A methionine on a loop just past a short helical stretch is the landmark of this site on 4a-hydroxytetrahydrobiopterin dehydratase from the Parcubacteria group. The binder is a 125-residue nanobody. All structures here are computed, and each mutation's effect comes from comparing predicted interfaces, with nothing measured.

Target sequence: MSLLNQDEIKNKLKDLPGWQQDEQFLRKEFVFPTFTDAMVFVNEVAQLAEDMNHHPDIEIHHNTVKLSTTTYDLMGVTDKDIEIVKKAQDIEKSIFGDLGRG

Starting nanobody: QVQLQESGGGLVQAGGSLRLSCAASGHGFILLYMGWFRQAPGKEREFVGAINWDDGSTSYADSVKDRFTISRDNAKNTVYLEMNNLKPEDTAVYYCAAIVREPVSPFTWVTESYWGQGTQVTVSS

Computed backbone of the complex, before any changes:
């Protein structure tokens, strides 16, 4: 497992809207219609983190969730962080897909 | 808000040793990780090693694992890099990095990272 360089990170994030590189972190803020929707997202991300044994920082403010991910022992971004990012996007899409069916 | 100051760089003969220091200063922060990166001329910055501030566990790049040792002084908020059996390929600017937790309000803390300005290490053959 090795750190990604800046060009690799830029390329891997090009199709992942809303994610920003902030030094050693990848960060995104998610806003949901309700607190309950936000907590569904949080619980799905928690299960993902346990399955991967790789845990993002999660900040929750009512219906807003901020994720921050890095590989702490390498002090930077690895493919594990990119996997968190991609799968968090899939979880968000699933939640909003369900909401849009009304 | 957090400042990192490297010291201890210089010129050393191949096979020699050098010890770098990096002190973190500021107000109200908690160190989570500190570590070292290096950048040789014409190359990308590369990871050297890091230390978990809480339990002292370390990680190292393969190229330095048998020769470099990271340690810390919790009381001084200082990380060290002991470099032994130095090679010309170790010539680079060495940067200190830190990941910290710091307040943005009395009830809200965030995780942020900081870099030092770098110190030159030159290994002569």
């Amino acid at each position: 497992m090795s750190l990604l360089n800046q060009d690799e990170i830029k390329n891997k994030l090009k199709d992942l809207p809303g994610w920003q590189q902030d030094e050693q972190f990848l960060r995104k803020e998610f806003v949901f219609p309700t607190f309950t929707d936000a907590m569904v997202f949080v619980n799905e991300v928690a299960q993902l983190a346990e399955d991967m044994n790789h845990h993002p920082d999660i900040e929750i403010h009512h219906n807003t969730v901020k994720l921050s991910t890095t590989t702490y022992d390498l002090m930077g971004v690895t493919d594990k962080d990119i996997e968190i990012v991609k799968k968090a996007q899939d979880i968000e899409k699933s939640i909003f897909g369900d909401l849009g069916r009304g | 808000q957090v400042q990192l100051q490297e010291s201890g760089g210089g010129l050393v003969q191949a096979g020699g040793s050098l010890r770098l220091s990096c002190a973190a200063s500021g107000h109200g922060f908690i160190l989570l990780y500190m570590g070292w990166f290096r950048q040789a001329p014409g190359k990308e910055r590369e990871f050297v090693g890091a230390i978990n501030w809480d339990d002292g566990s370390t990680s190292y790049a393969d190229s330095v694992k048998d020769r470099f040792t990271i340690s810390r002084d919790n009381a001084k908020n200082t990380v060290y890099l002991e470099m032994n059996n130095l090679k010309p390929e170790d010539t680079a600017v060495y940067y200190c990095a830190a990941i910290v937790r710091e307040p943005v309000s009395p009830f809200t803390w965030v995780t942020e990272s900081y870099w030092g300005q770098g110190t030159q290490v030159t290994v002569s053959s």

Numbering runs sequentially along each chain and follows no antibody scheme. The methionine is the target's Met75, initially surrounded by the binder's Tyr33, Phe37, Ala50 and Ile99, while CDR3 extends across the target's Phe25 and Arg27. Each variant mutates the working design, the best nanobody so far, which at first is the starting sequence.

## Variant 1: W109F

With W109F on the binder, predicted affinity matches that of the working design. Neither the CDR3 tryptophan nor the smaller phenylalanine keeps a steady contact with the target, so this aromatic swap has little to alter at the interface. Trp109 stays.

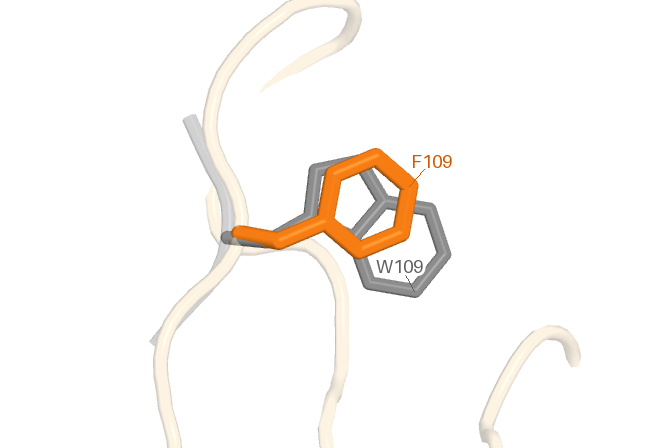
W109F, with the old side chain gray and the new one orange; target residues, blue in the close-ups, are too distant to be drawn here. Here and below, any dashes link polar atoms that lie close in one sampled model; the text goes by what most predictions agree on, which may be fewer bonds.

## Variant 2: S113V

The S113V variant, set against the working design, is predicted to bind equally well. Ser113 in CDR3 hydrogen-bonds to the target's Gln24, whereas valine rests against Gln24 and Phe25. The binder's Glu44 also loses touch with the target's Asn5. The new packing seems just to repay what is given up, and the mutation is not adopted.

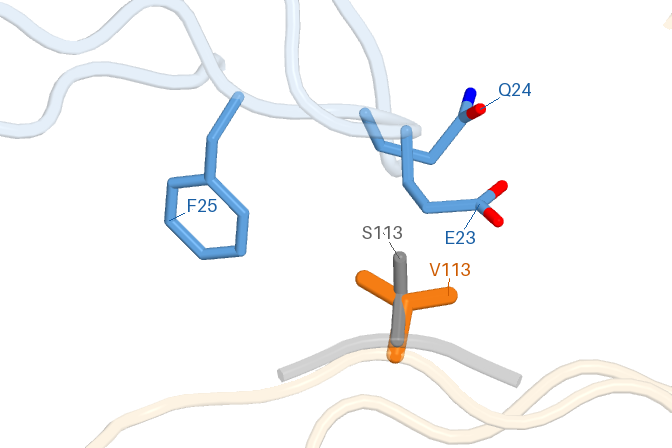
S113V beside the target's Glu23, Gln24 and Phe25.

## Variant 3: A50V

The mutation A50V underperforms the working design in the prediction. Ala50 in CDR2 lies against the target's Met75, and valine reaches Asp73 as well. However, the binder's Tyr33 comes off Met75, and its Ser59 loses a hydrogen bond to the backbone of Asp73. The branched side chain probably wedges the surfaces apart, so alanine is kept.

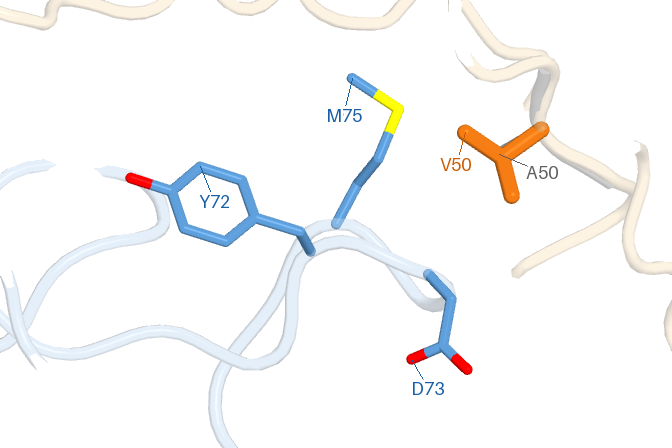
A50V with the target's Tyr72, Asp73 and Met75.

## Variant 4: A98K

In terms of predicted binding, A98K makes the nanobody far inferior to the working design. Ala98, at the base of CDR3, only grazes the target's Met75, and with lysine the complex cannot be modelled reliably. A long, charged side chain may be hard to house so near a hydrophobic contact. The mutation is dropped.

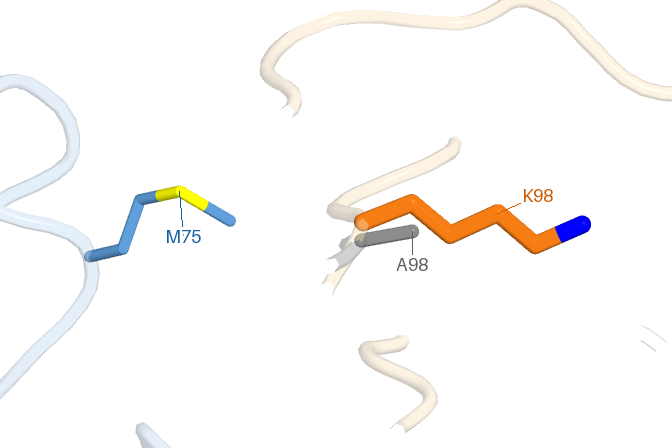
A98K near the target's Met75.

## Variant 5: Y33V

Y33V leaves predicted affinity level with the working design. Tyr33 in CDR1 covers the target's Tyr72, Asp73 and Met75, and valine retains Tyr72 and Met75. The binder's Asn52 gains a hydrogen bond to Asp73, while its Glu44 comes near the like-charged Asp7 of the target. These shifts may cancel, and tyrosine remains.

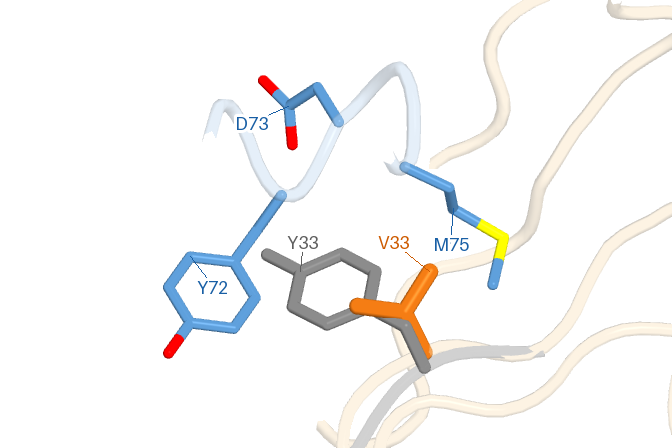
Y33V against the target's Tyr72, Asp73 and Met75.

## Variant 6: A50M

The A50M variant is expected to be a much weaker binder than the working design. The small alanine sits directly against the target's Met75, and methionine in its place yields no dependable binding geometry. As with valine, the likely trouble is lack of room, which a flexible side chain does not solve. Ala50 stays.

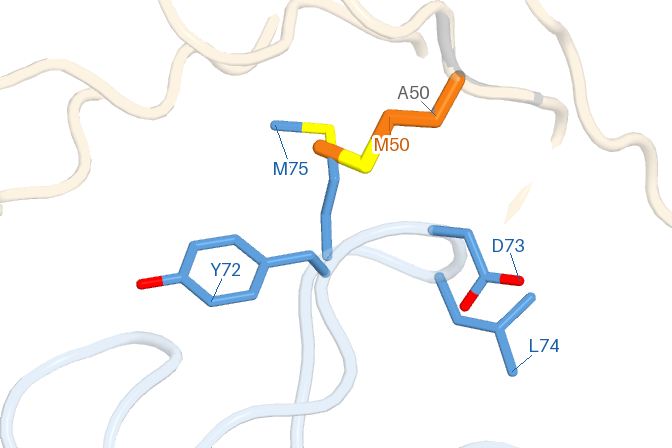
A50M laid onto the earlier design's pose, with the target's Tyr72, Asp73, Leu74 and Met75.

## Variant 7: Y33M

The mutation Y33M is computed to match the working design. Methionine meets the target's Tyr72, Asp73 and Met75 just as tyrosine does. Together with the valine result, this suggests that position 33 supplies nonpolar surface and needs neither a ring nor a hydroxyl. The working design is unchanged.

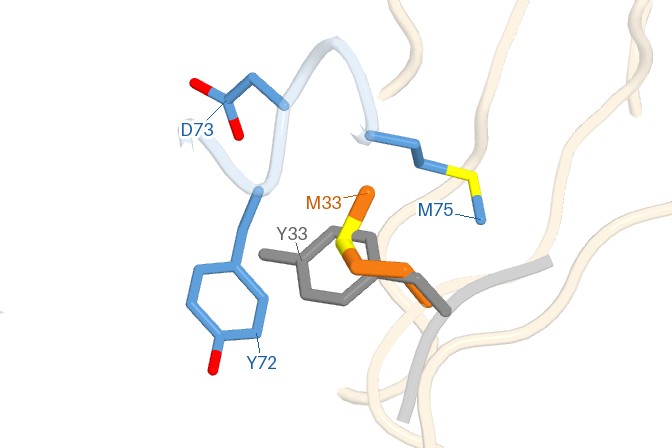
Y33M against the target's Tyr72, Asp73 and Met75.

## Variant 8: I99F

For binding the target, I99F is predicted to make the nanobody superior to the working design. Ile99 in CDR3 touches the target's Phe25, Tyr72 and Met75, and phenylalanine keeps these while extending to Gln24 and Thr70. The broad ring probably fills this partly aromatic hollow more completely, outweighing the loss of the hydrogen bond from the binder's Ser113 to Gln24. I99F is carried forward.

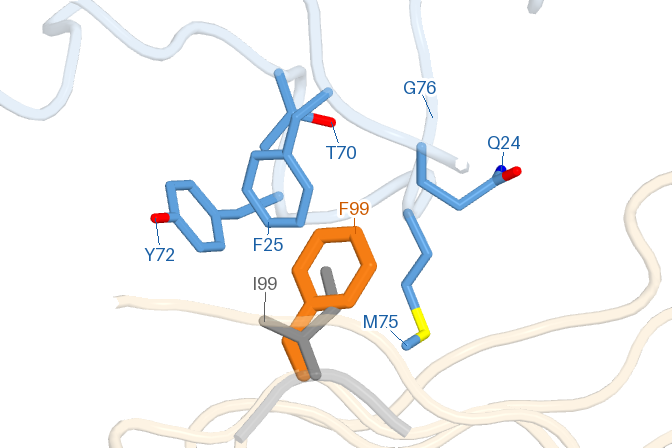
I99F among the target's Gln24, Phe25, Thr70, Tyr72, Met75 and Gly76.

## Variant 9: S113V with Phe99 in place

With S113V on this background, predicted affinity rises above that of the working design. Serine now merely leans on the target's Gln24, whereas valine contacts Glu23, Gln24 and Phe25. Elsewhere, the binder's Arg101 gains a salt bridge to the target's Asp57, and its Glu44 leaves the target's Asn5.

The same mutation was neutral earlier, plausibly because serine then had a hydrogen bond to lose. A tie can be worth revisiting once its surroundings change. S113V joins the working design.

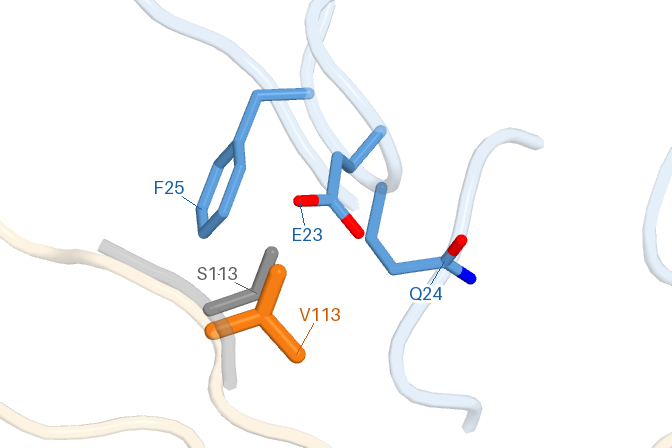
S113V beside the target's Glu23, Gln24 and Phe25.

## Variant 10: A50V with Phe99 and Val113 in place

The A50V variant, set against the updated working design, is predicted to bind far more weakly. Valine again adds the target's Asp73 to alanine's contact with Met75. The binder's Ser59 again loses its bond to the Asp73 backbone, and Tyr33 now parts from both Asp73 and Met75. The CDR3 changes apparently do nothing to relieve the crowding, and alanine is retained.

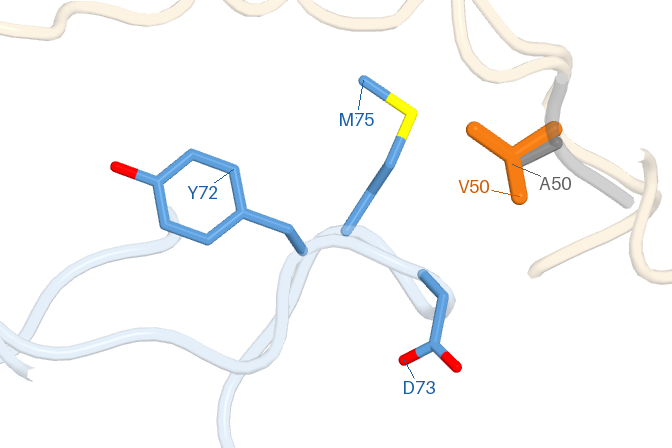
A50V with the target's Tyr72, Asp73 and Met75.

## Variant 11: G35Y

The mutation G35Y falls far short of the working design in the prediction. Gly35, at the end of CDR1, makes only glancing contact with the target's Met75, and the tyrosine variant has no trustworthy modelled placement. Glycine's lack of a side chain may be what leaves space for the methionine, so a faint contact need not signal a gap to fill. Gly35 stays.

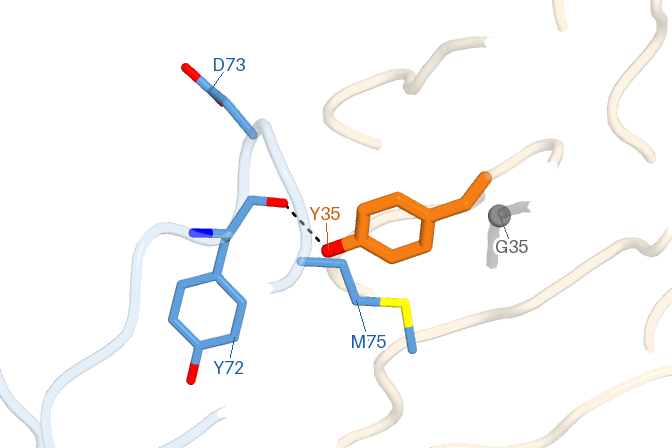
G35Y near the target's Tyr72, Asp73 and Met75.

## Variant 12: A98V

In predicted binding, A98V puts the nanobody on par with the working design. Valine, like alanine, just brushes the target's Met75. Position 98 thus appears to accept a modest nonpolar side chain without profiting from it, and the earlier lysine result could reflect length, charge or both. Alanine is kept.

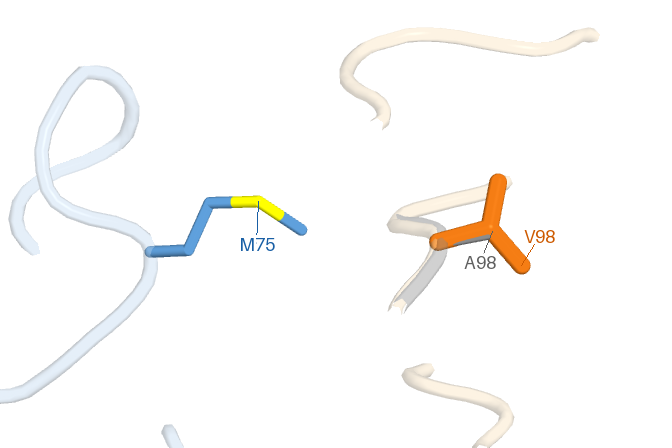
A98V near the target's Met75.

## Variant 13: F99A

F99A lowers predicted affinity far below that of the working design. Phenylalanine spans the target's Gln24, Phe25, Thr70, Tyr72 and Met75, and cutting it back to a methyl group leaves no credible model of the complex. The order of alanine, then isoleucine, then phenylalanine suggests that filling this hollow anchors the interface. Phe99 remains.

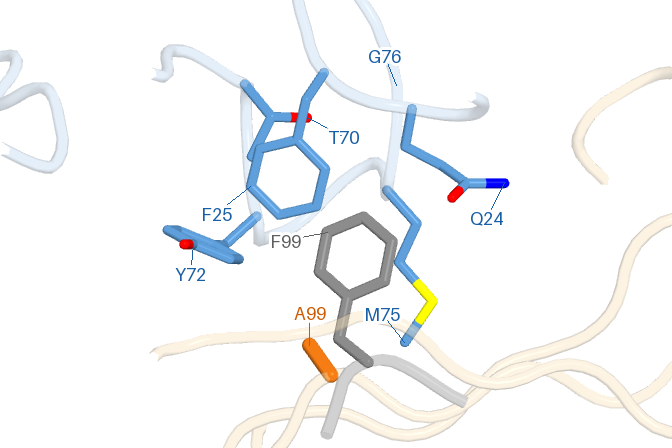
F99A among the target's Gln24, Phe25, Thr70, Tyr72, Met75 and Gly76.

## Variant 14: T111Q

The T111Q variant is modelled as a much weaker binder than the working design. Thr111 in CDR3 nestles against the target's Phe25 and Tyr72 and makes a backbone hydrogen bond to Arg27. Glutamine keeps the Phe25 contact and the backbone bond, reaches the target's Asp57, and trades packing against Tyr72 for a hydrogen bond. The binder's Arg101 loses its salt bridge to Asp57, while its Glu44 regains the target's Asn5.

The contacts do not readily explain so large a drop, though compact threonine may fit the aromatic pair better than a long, polar side chain. Thr111 stays.

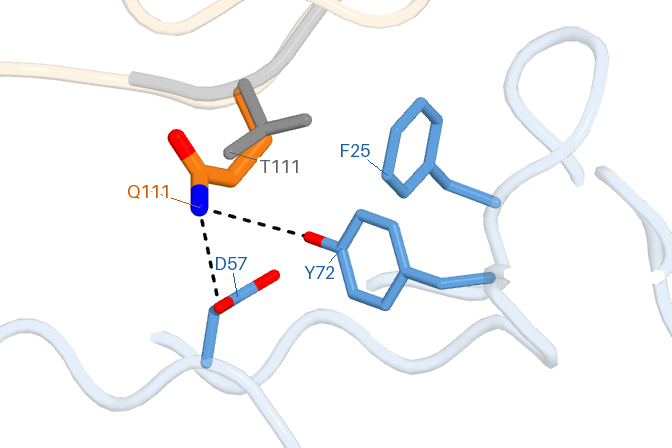
T111Q with the target's Phe25, Asp57 and Tyr72.

## Variant 15: E112K

The mutation E112K is predicted to outperform the working design. Glu112 in CDR3 forms a salt bridge with the target's Arg27 but also lies close to the negatively charged Asp22. Lysine has neither interaction and only skims Phe25 and Arg27. The salt bridge from the binder's Arg101 to the target's Asp57 disappears too.

Relief of repulsion from Asp22 may be worth more than these bridges, since ion pairs exposed to water often contribute little. No new contact accounts for the gain. E112K is carried forward.

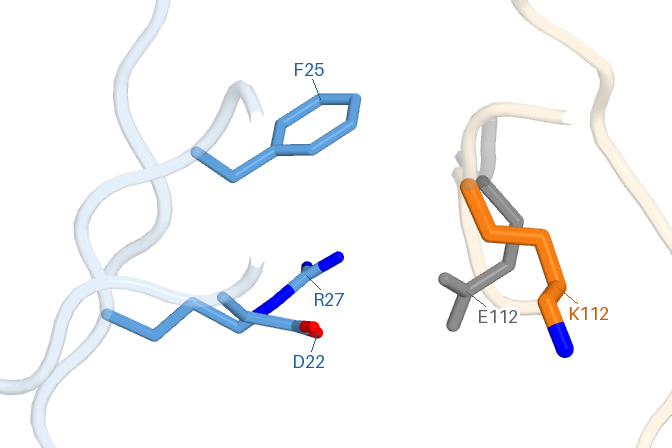
E112K near the target's Asp22, Phe25 and Arg27.

## Variant 16: V113S

For binding the target, V113S is expected to make the nanobody inferior to the working design. Valine here lies along the target's Glu23 and Gln24, while serine touches only Gln24 and does not recover its original hydrogen bond. The Arg101 salt bridge is already absent, so this reversion suggests that valine's own packing is useful. Val113 is retained.

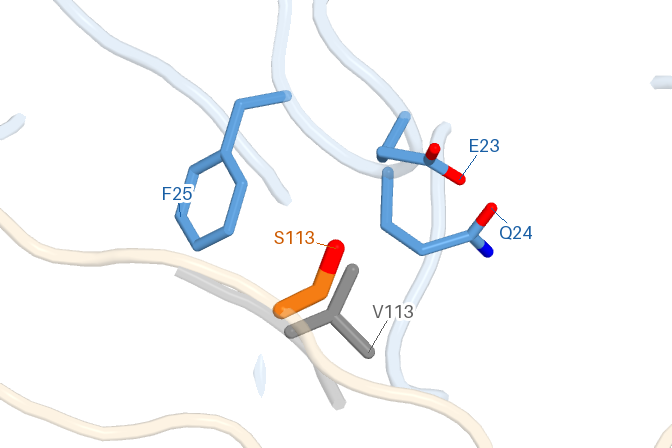
V113S beside the target's Glu23, Gln24 and Phe25.

## Variant 17: G35N

With G35N on the binder, predicted affinity drops far below that of the working design. Glycine lies at the very edge of contact with the target's Met75, and asparagine leaves the binding arrangement unresolved. Asparagine is much smaller than tyrosine yet also fares badly, which points to a space with little tolerance for added bulk. Glycine is kept.

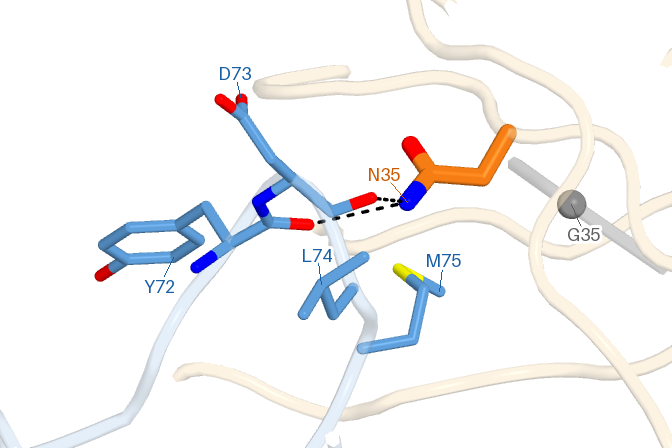
G35N near the target's Tyr72, Asp73, Leu74 and Met75.

## Variant 18: W109R

The W109R variant, set against the working design, is predicted to be a weaker binder. Trp109 now brushes the target's Glu59, but arginine forms no lasting contact despite its complementary charge. The contacts explain little here. Since phenylalanine was tolerated earlier, an aromatic residue may help support the shape of CDR3. Trp109 stays.

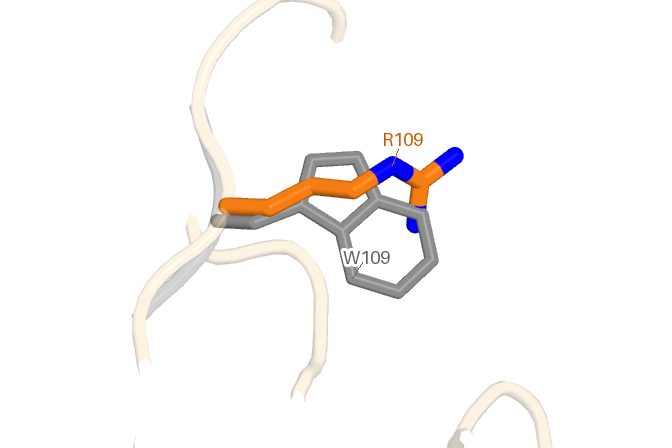
W109R, with no target residue close enough to be drawn.

## The resulting design

The best design overall carries I99F, E112K and S113V. It is predicted to bind far better than the starting nanobody, and its interface is modelled with confidence.

Final sequence: QVQLQESGGGLVQAGGSLRLSCAASGHGFILLYMGWFRQAPGKEREFVGAINWDDGSTSYADSVKDRFTISRDNAKNTVYLEMNNLKPEDTAVYYCAAFVREPVSPFTWVTKVYWGQGTQVTVSS

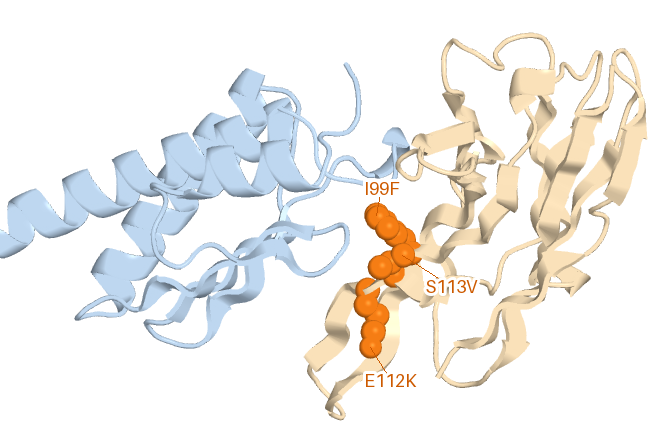
The whole final complex, with the target pale blue, the binder pale orange and the side chains that differ from the start as orange spheres.

## What this target wants

The predictions favor a large aromatic side chain at binder position 99, filling the hollow between the target's Phe25, Tyr72 and Met75. Around Met75 they favor leaving room, with glycine at binder position 35, alanine at 50, and alanine or valine at 98. Position 33 accepts tyrosine, methionine or valine. The binder's Phe37 and Phe47 extend the nonpolar face over the target's Leu3, Leu74 and Met75, and its Ser59 bonds to the Asp73 backbone, although these positions were not varied.

Toward the end of CDR3, the predictions favor compact threonine at 111 against the target's Phe25 and Tyr72, lysine over glutamate at 112 near Asp22, and, with Phe99 present, valine at 113 along Glu23 and Gln24. The binder's Trp115, also untested, meets those same two residues. Position 109 appears best left aromatic.

The changes to avoid, by these predictions, are added bulk at 35 or 50, lysine at 98, a small residue at 99, glutamine at 111 and arginine at 109. Throughout, a close nonpolar fit seems to count for more than an extra hydrogen bond or salt bridge.